User: The target is the chemotaxis protein CheW from Pigmentibacter: MEEVNHFLTFSLNNLIFAVPLNFVERVFRSVEITEQPLASKNIKGVINIHGKVIQVFDIRKLLNLPEKDLSIYDQFILGNGKKPICLWVDTVHDVIQRTKVQITESEIITSEKDILNGMMNFKQGVIFFIEPNCFFN
The starting minibinder is: SKKGLKKLFIGLLRDLAFLMTRLAELEERLENGDEESENSEEKEEEMAGIRPLIPGIIEDLKEVFKMIKSQ

Co-folded model of the target and the binder:
């Protein structure tokens, strides 16, 4: 029996990425990030959500994508793996479905620390799939 | 090597991001009514140079992905 998986798509630098929908708790517009001088390499800083301090992960830095400044038009994805974490993205788009067969064909070979685990043709472009475990190293 | 292929993949990803961002910037400027400025022809020519590169980079990404998986 094929298992259907749902993914939330979003853009970074006009590329399209996806994370499993079951990782996602909430999407909201960016707020000011409190930068910390000794933050981990791929952490932009922290934000306060209902009294909780949540780390903001910078996927662009992890993937060596072109840098940009935080914009009021950017969006955050609050996700929950080992702990709550917030992803800084450009724009959140749609939820898409993949079957188990499509996931296997799209799988990228990763080292234990690589974050991309697949790519899939979509319309006139491609979607890059991210494994959320990489946010908690 | 597999490490070399992964570096190539990331580099191609960065190149694609750069070109897609530039293309989006040019398209936005033309939509905002700058079509009759003397810069309009330069923007159209730059976009015409960028658009054909996108499918090739995507195919290169797919090919490198397959090579990584075959190792």
């Amino acid at each position: 029996m094929e298992e259907v998986n749902h993914f939330l798509t979003f853009s970074l630098n006009n590329l399209i990425f996806a994370v499993p929908l079951n990782f996602v708790e909430r999407v909201f517009r960016s707020v000011e990030i409190t930068e910390q001088p000794l933050a981990s390499k791929n952490i932009k800083g922290v934000i306060n959500i209902h009294g909780k301090v949540i780390q903001v992960f910078d996927i662009r830095k992890l993937l060596n994508l072109p840098e940009k400044d935080l914009s009021i038009y950017d969006q955050f994805i609050l996700g929950n793996g080992k702990k709550p974490i917030c992803l800084w993205v450009d724009t959140v788009h749609d939820v898409i479905q993949r079957t188990k067969v499509q996931i296997t064909e799209s799988e990228i070979i990763t080292s234990e620390k690589d974050i991309l685990n697949g790519m899939m043709n979509f319309k006139q472009g491609v979607i890059f799939f991210i494994e959320p475990n990489c946010f908690f190293n | 090597s597999k490490k070399g292929l992964k570096k190539l993949f990331i580099g191609l990803l960065r190149d694609l991001a750069f070109l897609m961002t530039r293309l989006a910037e040019l398209e936005e400027r033309l939509e905002n009514g700058d079509e009759e400025s003397e810069n309009s022809e330069e923007k159209e020519e730059e976009m015409a140079g960028i658009r054909p590169l996108i499918p090739g980079i995507i195919e290169d990404l797919k090919e490198v992905f397959k090579m990584i998986k075959s190792q």
Where do they meet?

Expert: The binder's first helix lays Phe9 and Leu13 on a hydrophobic patch comprising target Leu15, Leu63, Leu65, Met119 and Phe128, while its Arg14 hydrogen-bonds to a loop. The second helix adds Leu61 and Phe65. All structures and outcomes here are computed, not measured, and may be mistaken.

User: Does Phe9His+Ile10Val make this a better binder?

Expert: No, it is predicted to be worse. The parent's Phe9 rests on target Met119 and Phe128, while Ile10 only grazes the target. Polar histidine may suit that greasy surface poorly, but the mutant has no reliable pose to check.

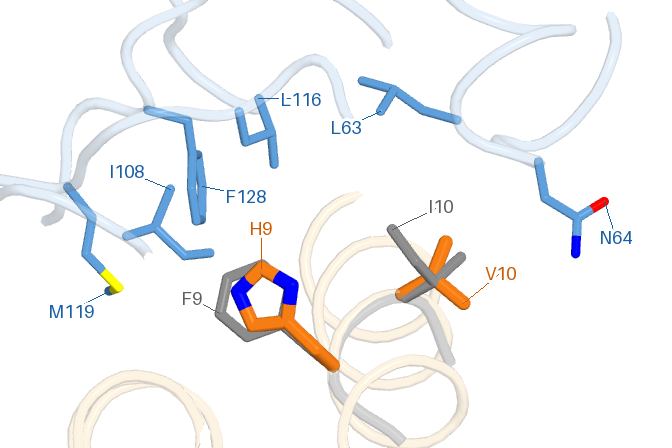
Phe9His+Ile10Val on the parent's pose near target Leu63, Met119 and Phe128, with old side chains gray, new ones orange and target residues blue. Throughout, dashed lines are the polar contacts of just the one model drawn; the text counts only contacts that most of the models share.

User: Does Phe18Leu+Leu61Tyr make the association less stable?

Expert: Yes, much less stable in the prediction. The parent's Phe18 brushes target Pro66, and its Leu61 sits against target Phe128. Tyrosine may be too bulky or polar there, though the mutant's placement is uncertain.

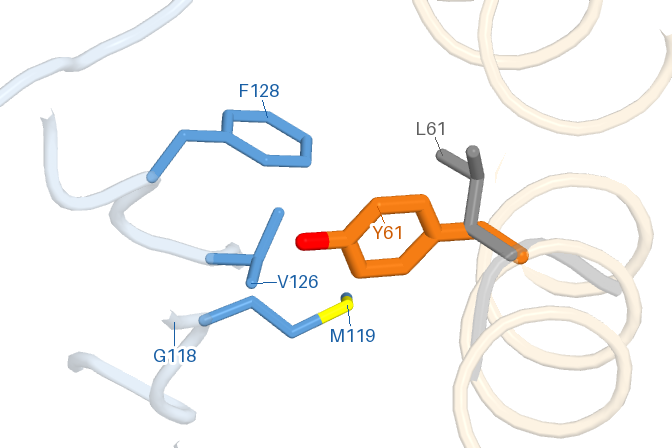
Leu61Tyr, overlaid on the parent's pose, near target Met119, Val126 and Phe128.

User: Would Leu13Gln+Arg14Gln be considered affinity-maturing?

Expert: No, predicted affinity erodes sharply. The parent's Leu13 nestles among target Leu15, Leu63, Leu65 and Phe128, and its Arg14 hydrogen-bonds to the backbone of target Asn64 and Leu65. No dependable pose emerges, but glutamine is plausibly too polar for the first role and too short for the second.

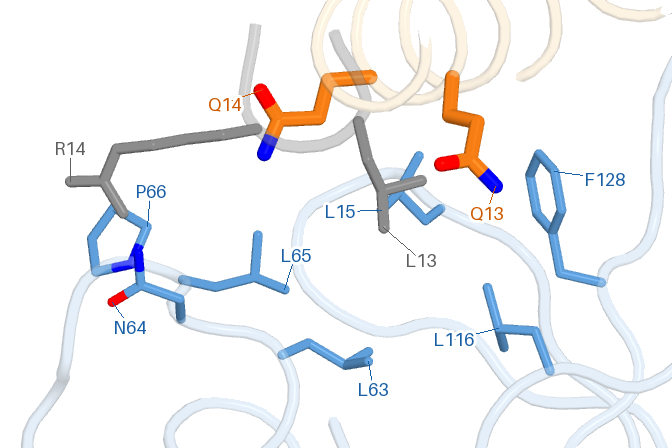
Leu13Gln+Arg14Gln beside target Leu15, Leu63, Asn64, Leu65 and Phe128.

User: Does Ile10Trp+Lys62Phe improve the binder?

Expert: Yes, the predicted gain is large, and this mutant becomes the parent. Where Ile10 hardly reached, Trp10 lies against target Leu63, Asn64, Ile115 and Leu116, with a backbone hydrogen bond to Asn64. Phe62 trades lysine's hydrogen bond to target Asn121 for packing across target Met119, Met120, Asn121 and Val126. Both rings probably bury more hydrophobic surface, but their contributions cannot be separated.

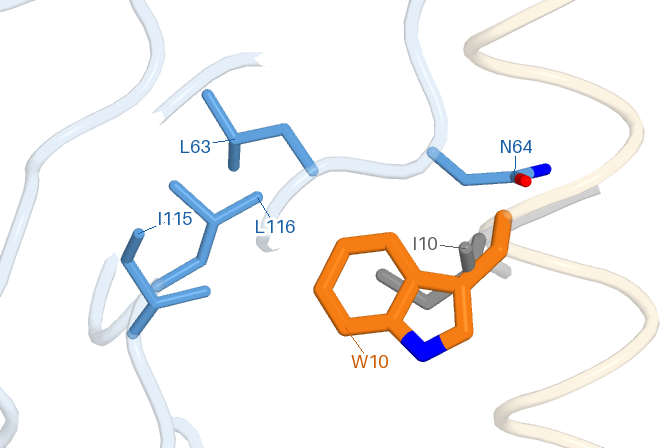
Ile10Trp with target Leu63, Asn64, Ile115 and Leu116.

User: Does Arg14Tyr+Leu61Val destabilize the association?

Expert: Yes, the modelled association is far less stable. Tyr14 touches target Leu65 and Pro66 but loses arginine's backbone hydrogen bonds, and binder Trp10 lets go of target Asn64. Val61 still meets target Phe128 and adds Met119, so the loosened hold on the loop is the more visible explanation.

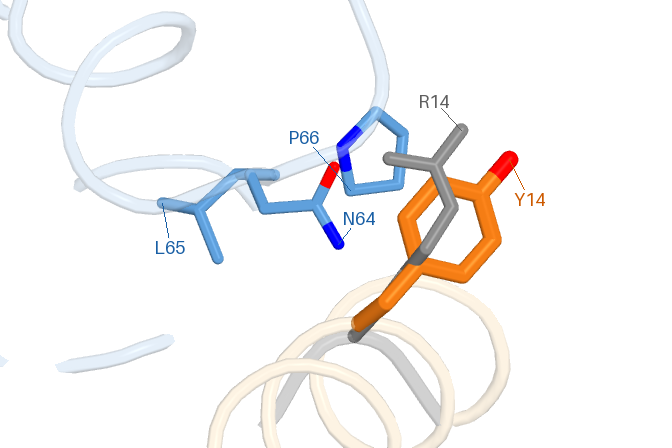
Arg14Tyr beside target Asn64, Leu65 and Pro66.

User: Does Trp10Arg+Lys43Ile mature affinity?

Expert: Yes, predicted affinity rises, making this the new parent. Of tryptophan's contacts, Arg10 keeps only the packing against target Asn64, and position 43, in the second helix, has no lasting target contact either way. The contacts do not explain the gain, though they suggest tryptophan's broad packing is dispensable.

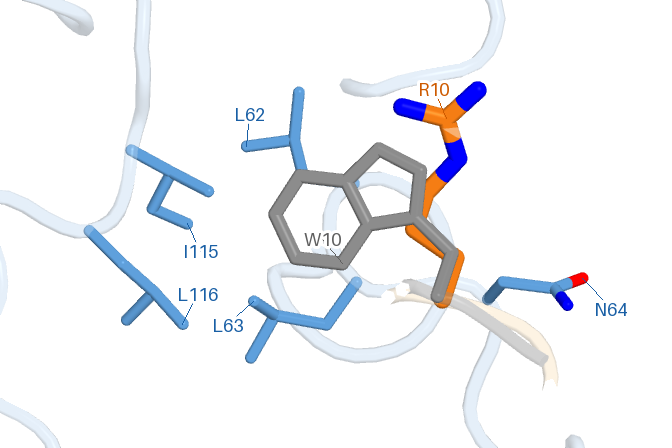
Trp10Arg near target Leu63, Asn64, Ile115 and Leu116.

User: Does Asp15Arg+Arg29Met make a better binder?

Expert: No, it is predicted to be no different, so the parent stays. Neither first-helix position holds on to the target before or after, which may be why their charges matter little.

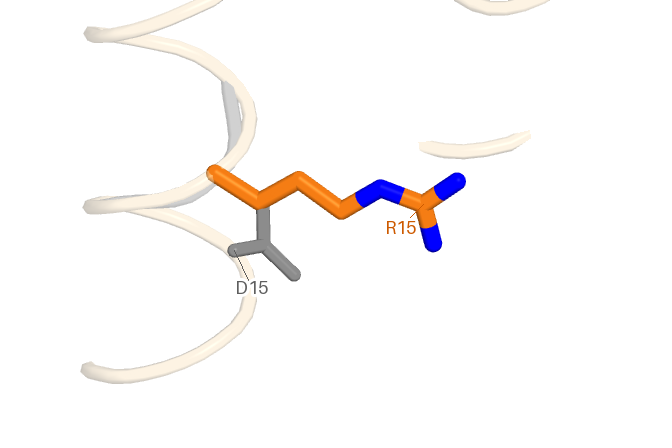
Asp15Arg, with no target residue close enough to draw.

User: Does Gly4Ala+Leu8Lys make the association less stable?

Expert: No, computed stability is about the same. Alanine generally favors a helix more than glycine, and lysine suits solvent, but neither of these first-helix positions engages the target.

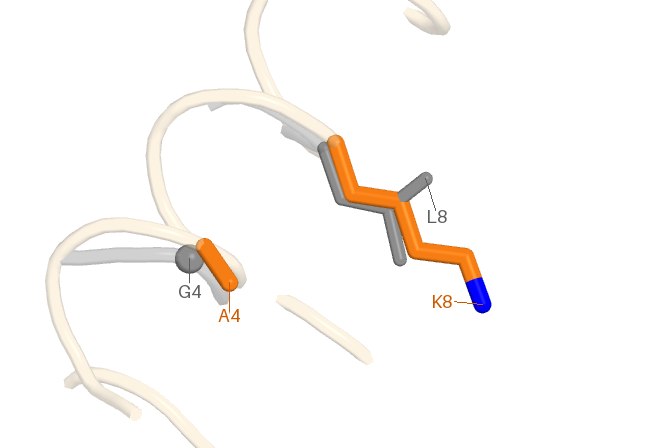
Gly4Ala+Leu8Lys, with no target residue in range.

User: Would Arg29Met+Glu59Ser count as affinity-maturing?

Expert: No, predicted affinity stays flat. Both positions, one in each helix, remain off the interface. Binder Leu16 picks up target Phe128, to no evident benefit.

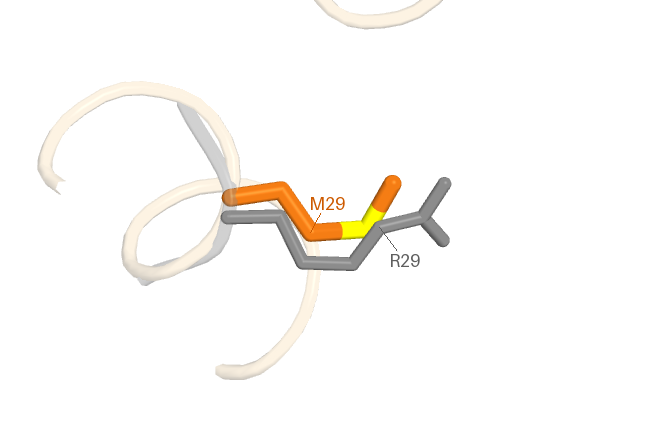
Arg29Met, with no target residue nearby.

User: Is the binder better with Arg14Tyr+Leu61Phe?

Expert: No, it is predicted to be far worse. Tyr14 again gives up the hydrogen bonds to the target backbone, while binder Arg10 and Phe18 lose target Asn64 and Pro66. Phe61 keeps target Phe128 and adds Met119. The shared tyrosine casts suspicion on losing Arg14, but both Tyr14 mutants also replace Leu61.

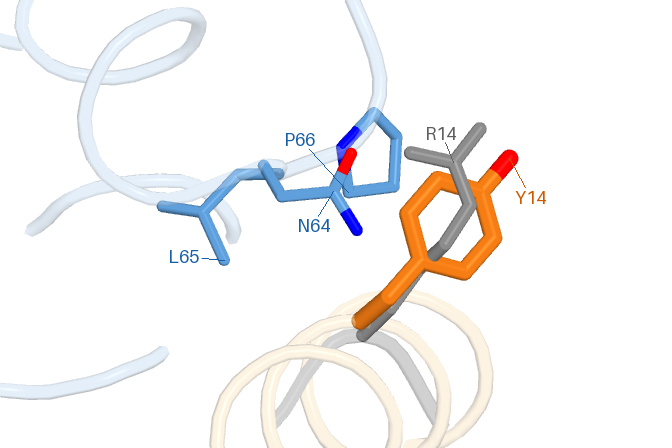
Arg14Tyr against the loop of target Asn64, Leu65 and Pro66.

User: Does Arg29Met+Ser40Glu weaken the association?

Expert: No, modelled stability hardly moves. Like position 29, position 40 in the second helix makes no persistent target contact with either side chain.

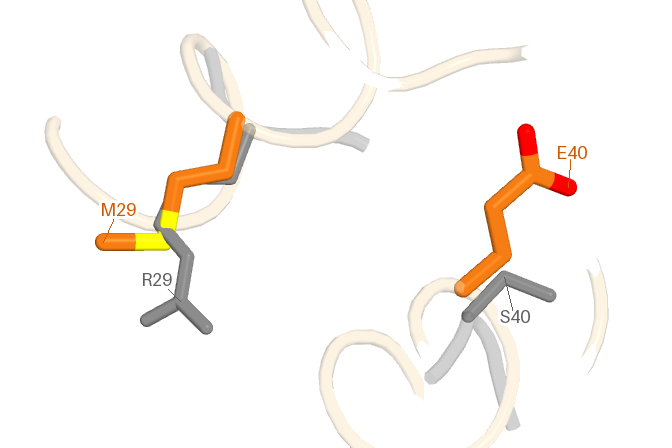
Arg29Met+Ser40Glu, with no target residue close enough to show.

User: Is Ala17Val+Lys69Trp an affinity-maturing change?

Expert: No, predicted affinity falls steeply. Val17 keeps alanine's contacts with target Leu15 and Pro66 and adds Asn13. Trp69 exchanges a salt bridge with target Glu107 for packing on target Ile108 and Ile109. Binder Arg10 shifts from target Asn64 to backbone hydrogen bonds with target Leu62 and Leu63, but binder Leu13 loses target Leu63, and binder Arg14 its bond to target Leu65. Valine may nudge the helix aside, the salt bridge may be missed, or both.

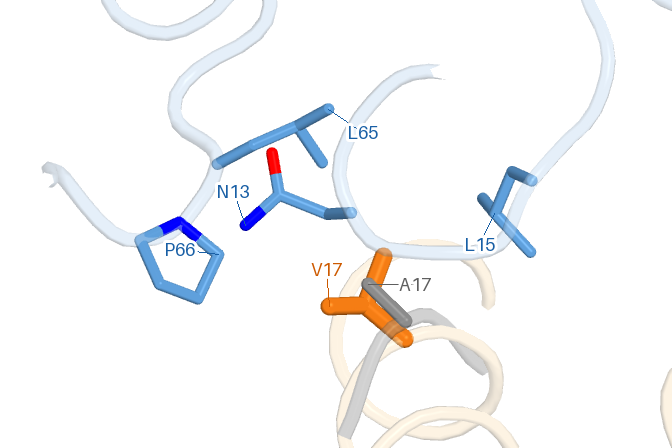
Ala17Val among target Asn13, Leu15, Leu65 and Pro66.

User: Does Leu13Met+Lys66Tyr make this a better binder?

Expert: No, a worse one by prediction. Met13 retains target Leu63 and Phe128 but swaps Leu15 and Leu65 for Phe17 and Leu116. Tyr66, in the second helix, loses lysine's contact with target Glu107. Binder Arg10 and Met20 also shed contacts. Branched leucine may fit the patch better, and lysine may suit its acidic neighbor.

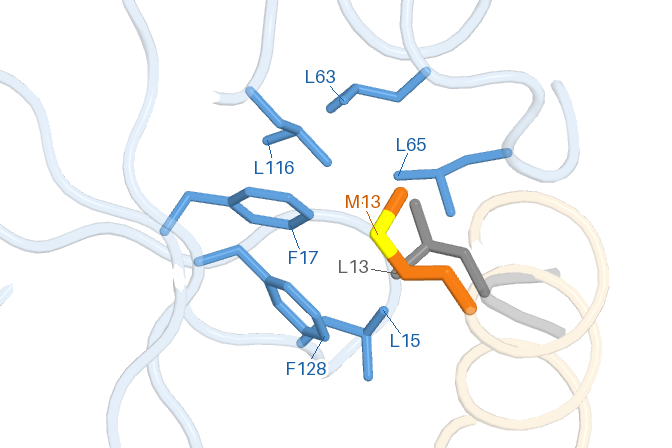
Leu13Met amid target Leu15, Phe17, Leu63, Leu65, Leu116 and Phe128.

User: Does Leu61Arg+Phe62Tyr make the association less stable?

Expert: Yes, the predicted loss is large. The parent's Leu61 and Phe62 cover target Phe128, Met119 and Val126. Burying a charge and a hydroxyl there is probably costly, although the mutant's pose is too uncertain to confirm it.

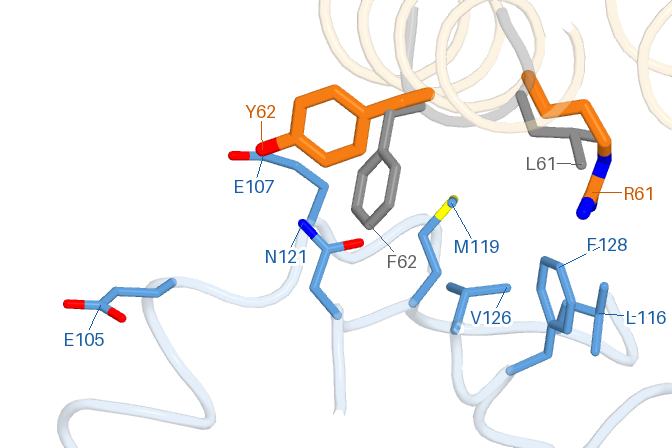
Leu61Arg+Phe62Tyr near target Glu107, Met119, Asn121, Val126 and Phe128.

User: Would Ala24Glu+Phe65Tyr mature affinity?

Expert: No, computed affinity erodes. Glu24, in the first helix, leans on target Asn14, which alanine only skims. Tyr65 hydrogen-bonds to the backbone of target Asn117 and Gly118 but loses phenylalanine's packing on target Glu107, Ile109 and Leu116. The new bonds may not repay that loss, though the glutamate could also contribute.

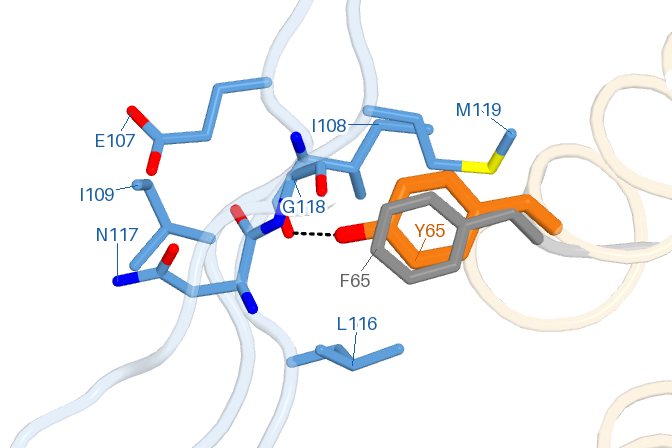
Phe65Tyr with target Ile108, Ile109, Asn117, Gly118 and Met119.

User: Does Leu61Phe+Lys69Arg give a better binder?

Expert: No, it is expected to be much worse. Phe61 again adds target Met119 to Phe128, and binder Leu16 also reaches that Phe128. Arg69 keeps the positive charge yet leaves the salt bridge with target Glu107 to rest on target Ile108. Crowding at 61 or the broken bridge could be responsible.

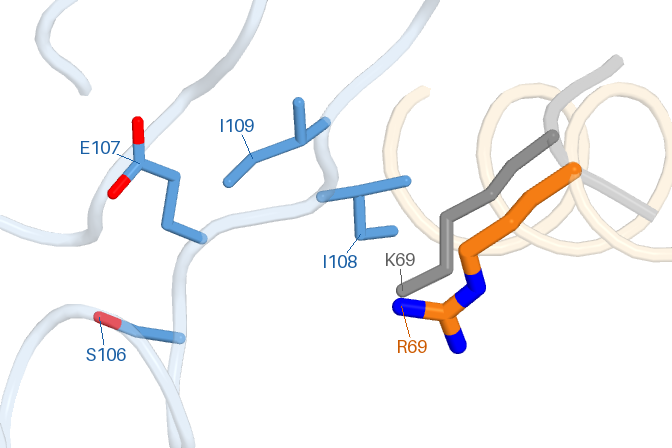
Lys69Arg near target Ser106, Glu107, Ile108 and Ile109.

User: Which design comes out best overall?

Expert: The one carrying Ile10Arg+Lys43Ile+Lys62Phe relative to the start. It is predicted to bind far better, with a confidently modelled interface: SKKGLKKLFRGLLRDLAFLMTRLAELEERLENGDEESENSEEIEEEMAGIRPLIPGIIEDLFEVFKMIKSQ

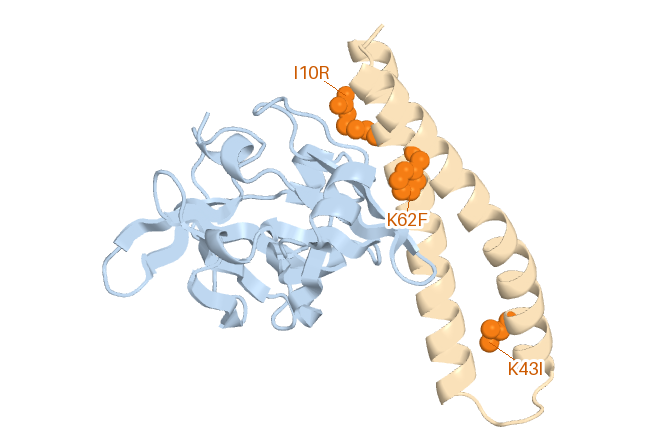
The final complex, with the target pale blue, the binder pale orange and side chains that differ from the start as orange spheres.

User: What does this target want from a binder?

Expert: The predictions favor a hydrophobic center with polar anchors at its edges, though paired substitutions leave each residue's share uncertain. On the binder, that means leucines at 13 and 61 and phenylalanines at 9, 62 and 65, covering the target surface around Leu15, Met119, Val126 and Phe128. Small Ala17 fits against target Leu15 and Pro66.

At the edges, they favor binder Arg14 bonding to the backbone of target Asn64 and Leu65, with Arg10 alongside. Binder Lys6 and Lys69 form salt bridges with target Asp114 and Glu107.

They discourage polar groups in the center and replacing Arg14, Leu61 or Lys69, even where the newcomer gains contacts. Substitutions away from the interface mostly change little, with Ile43 a possible exception.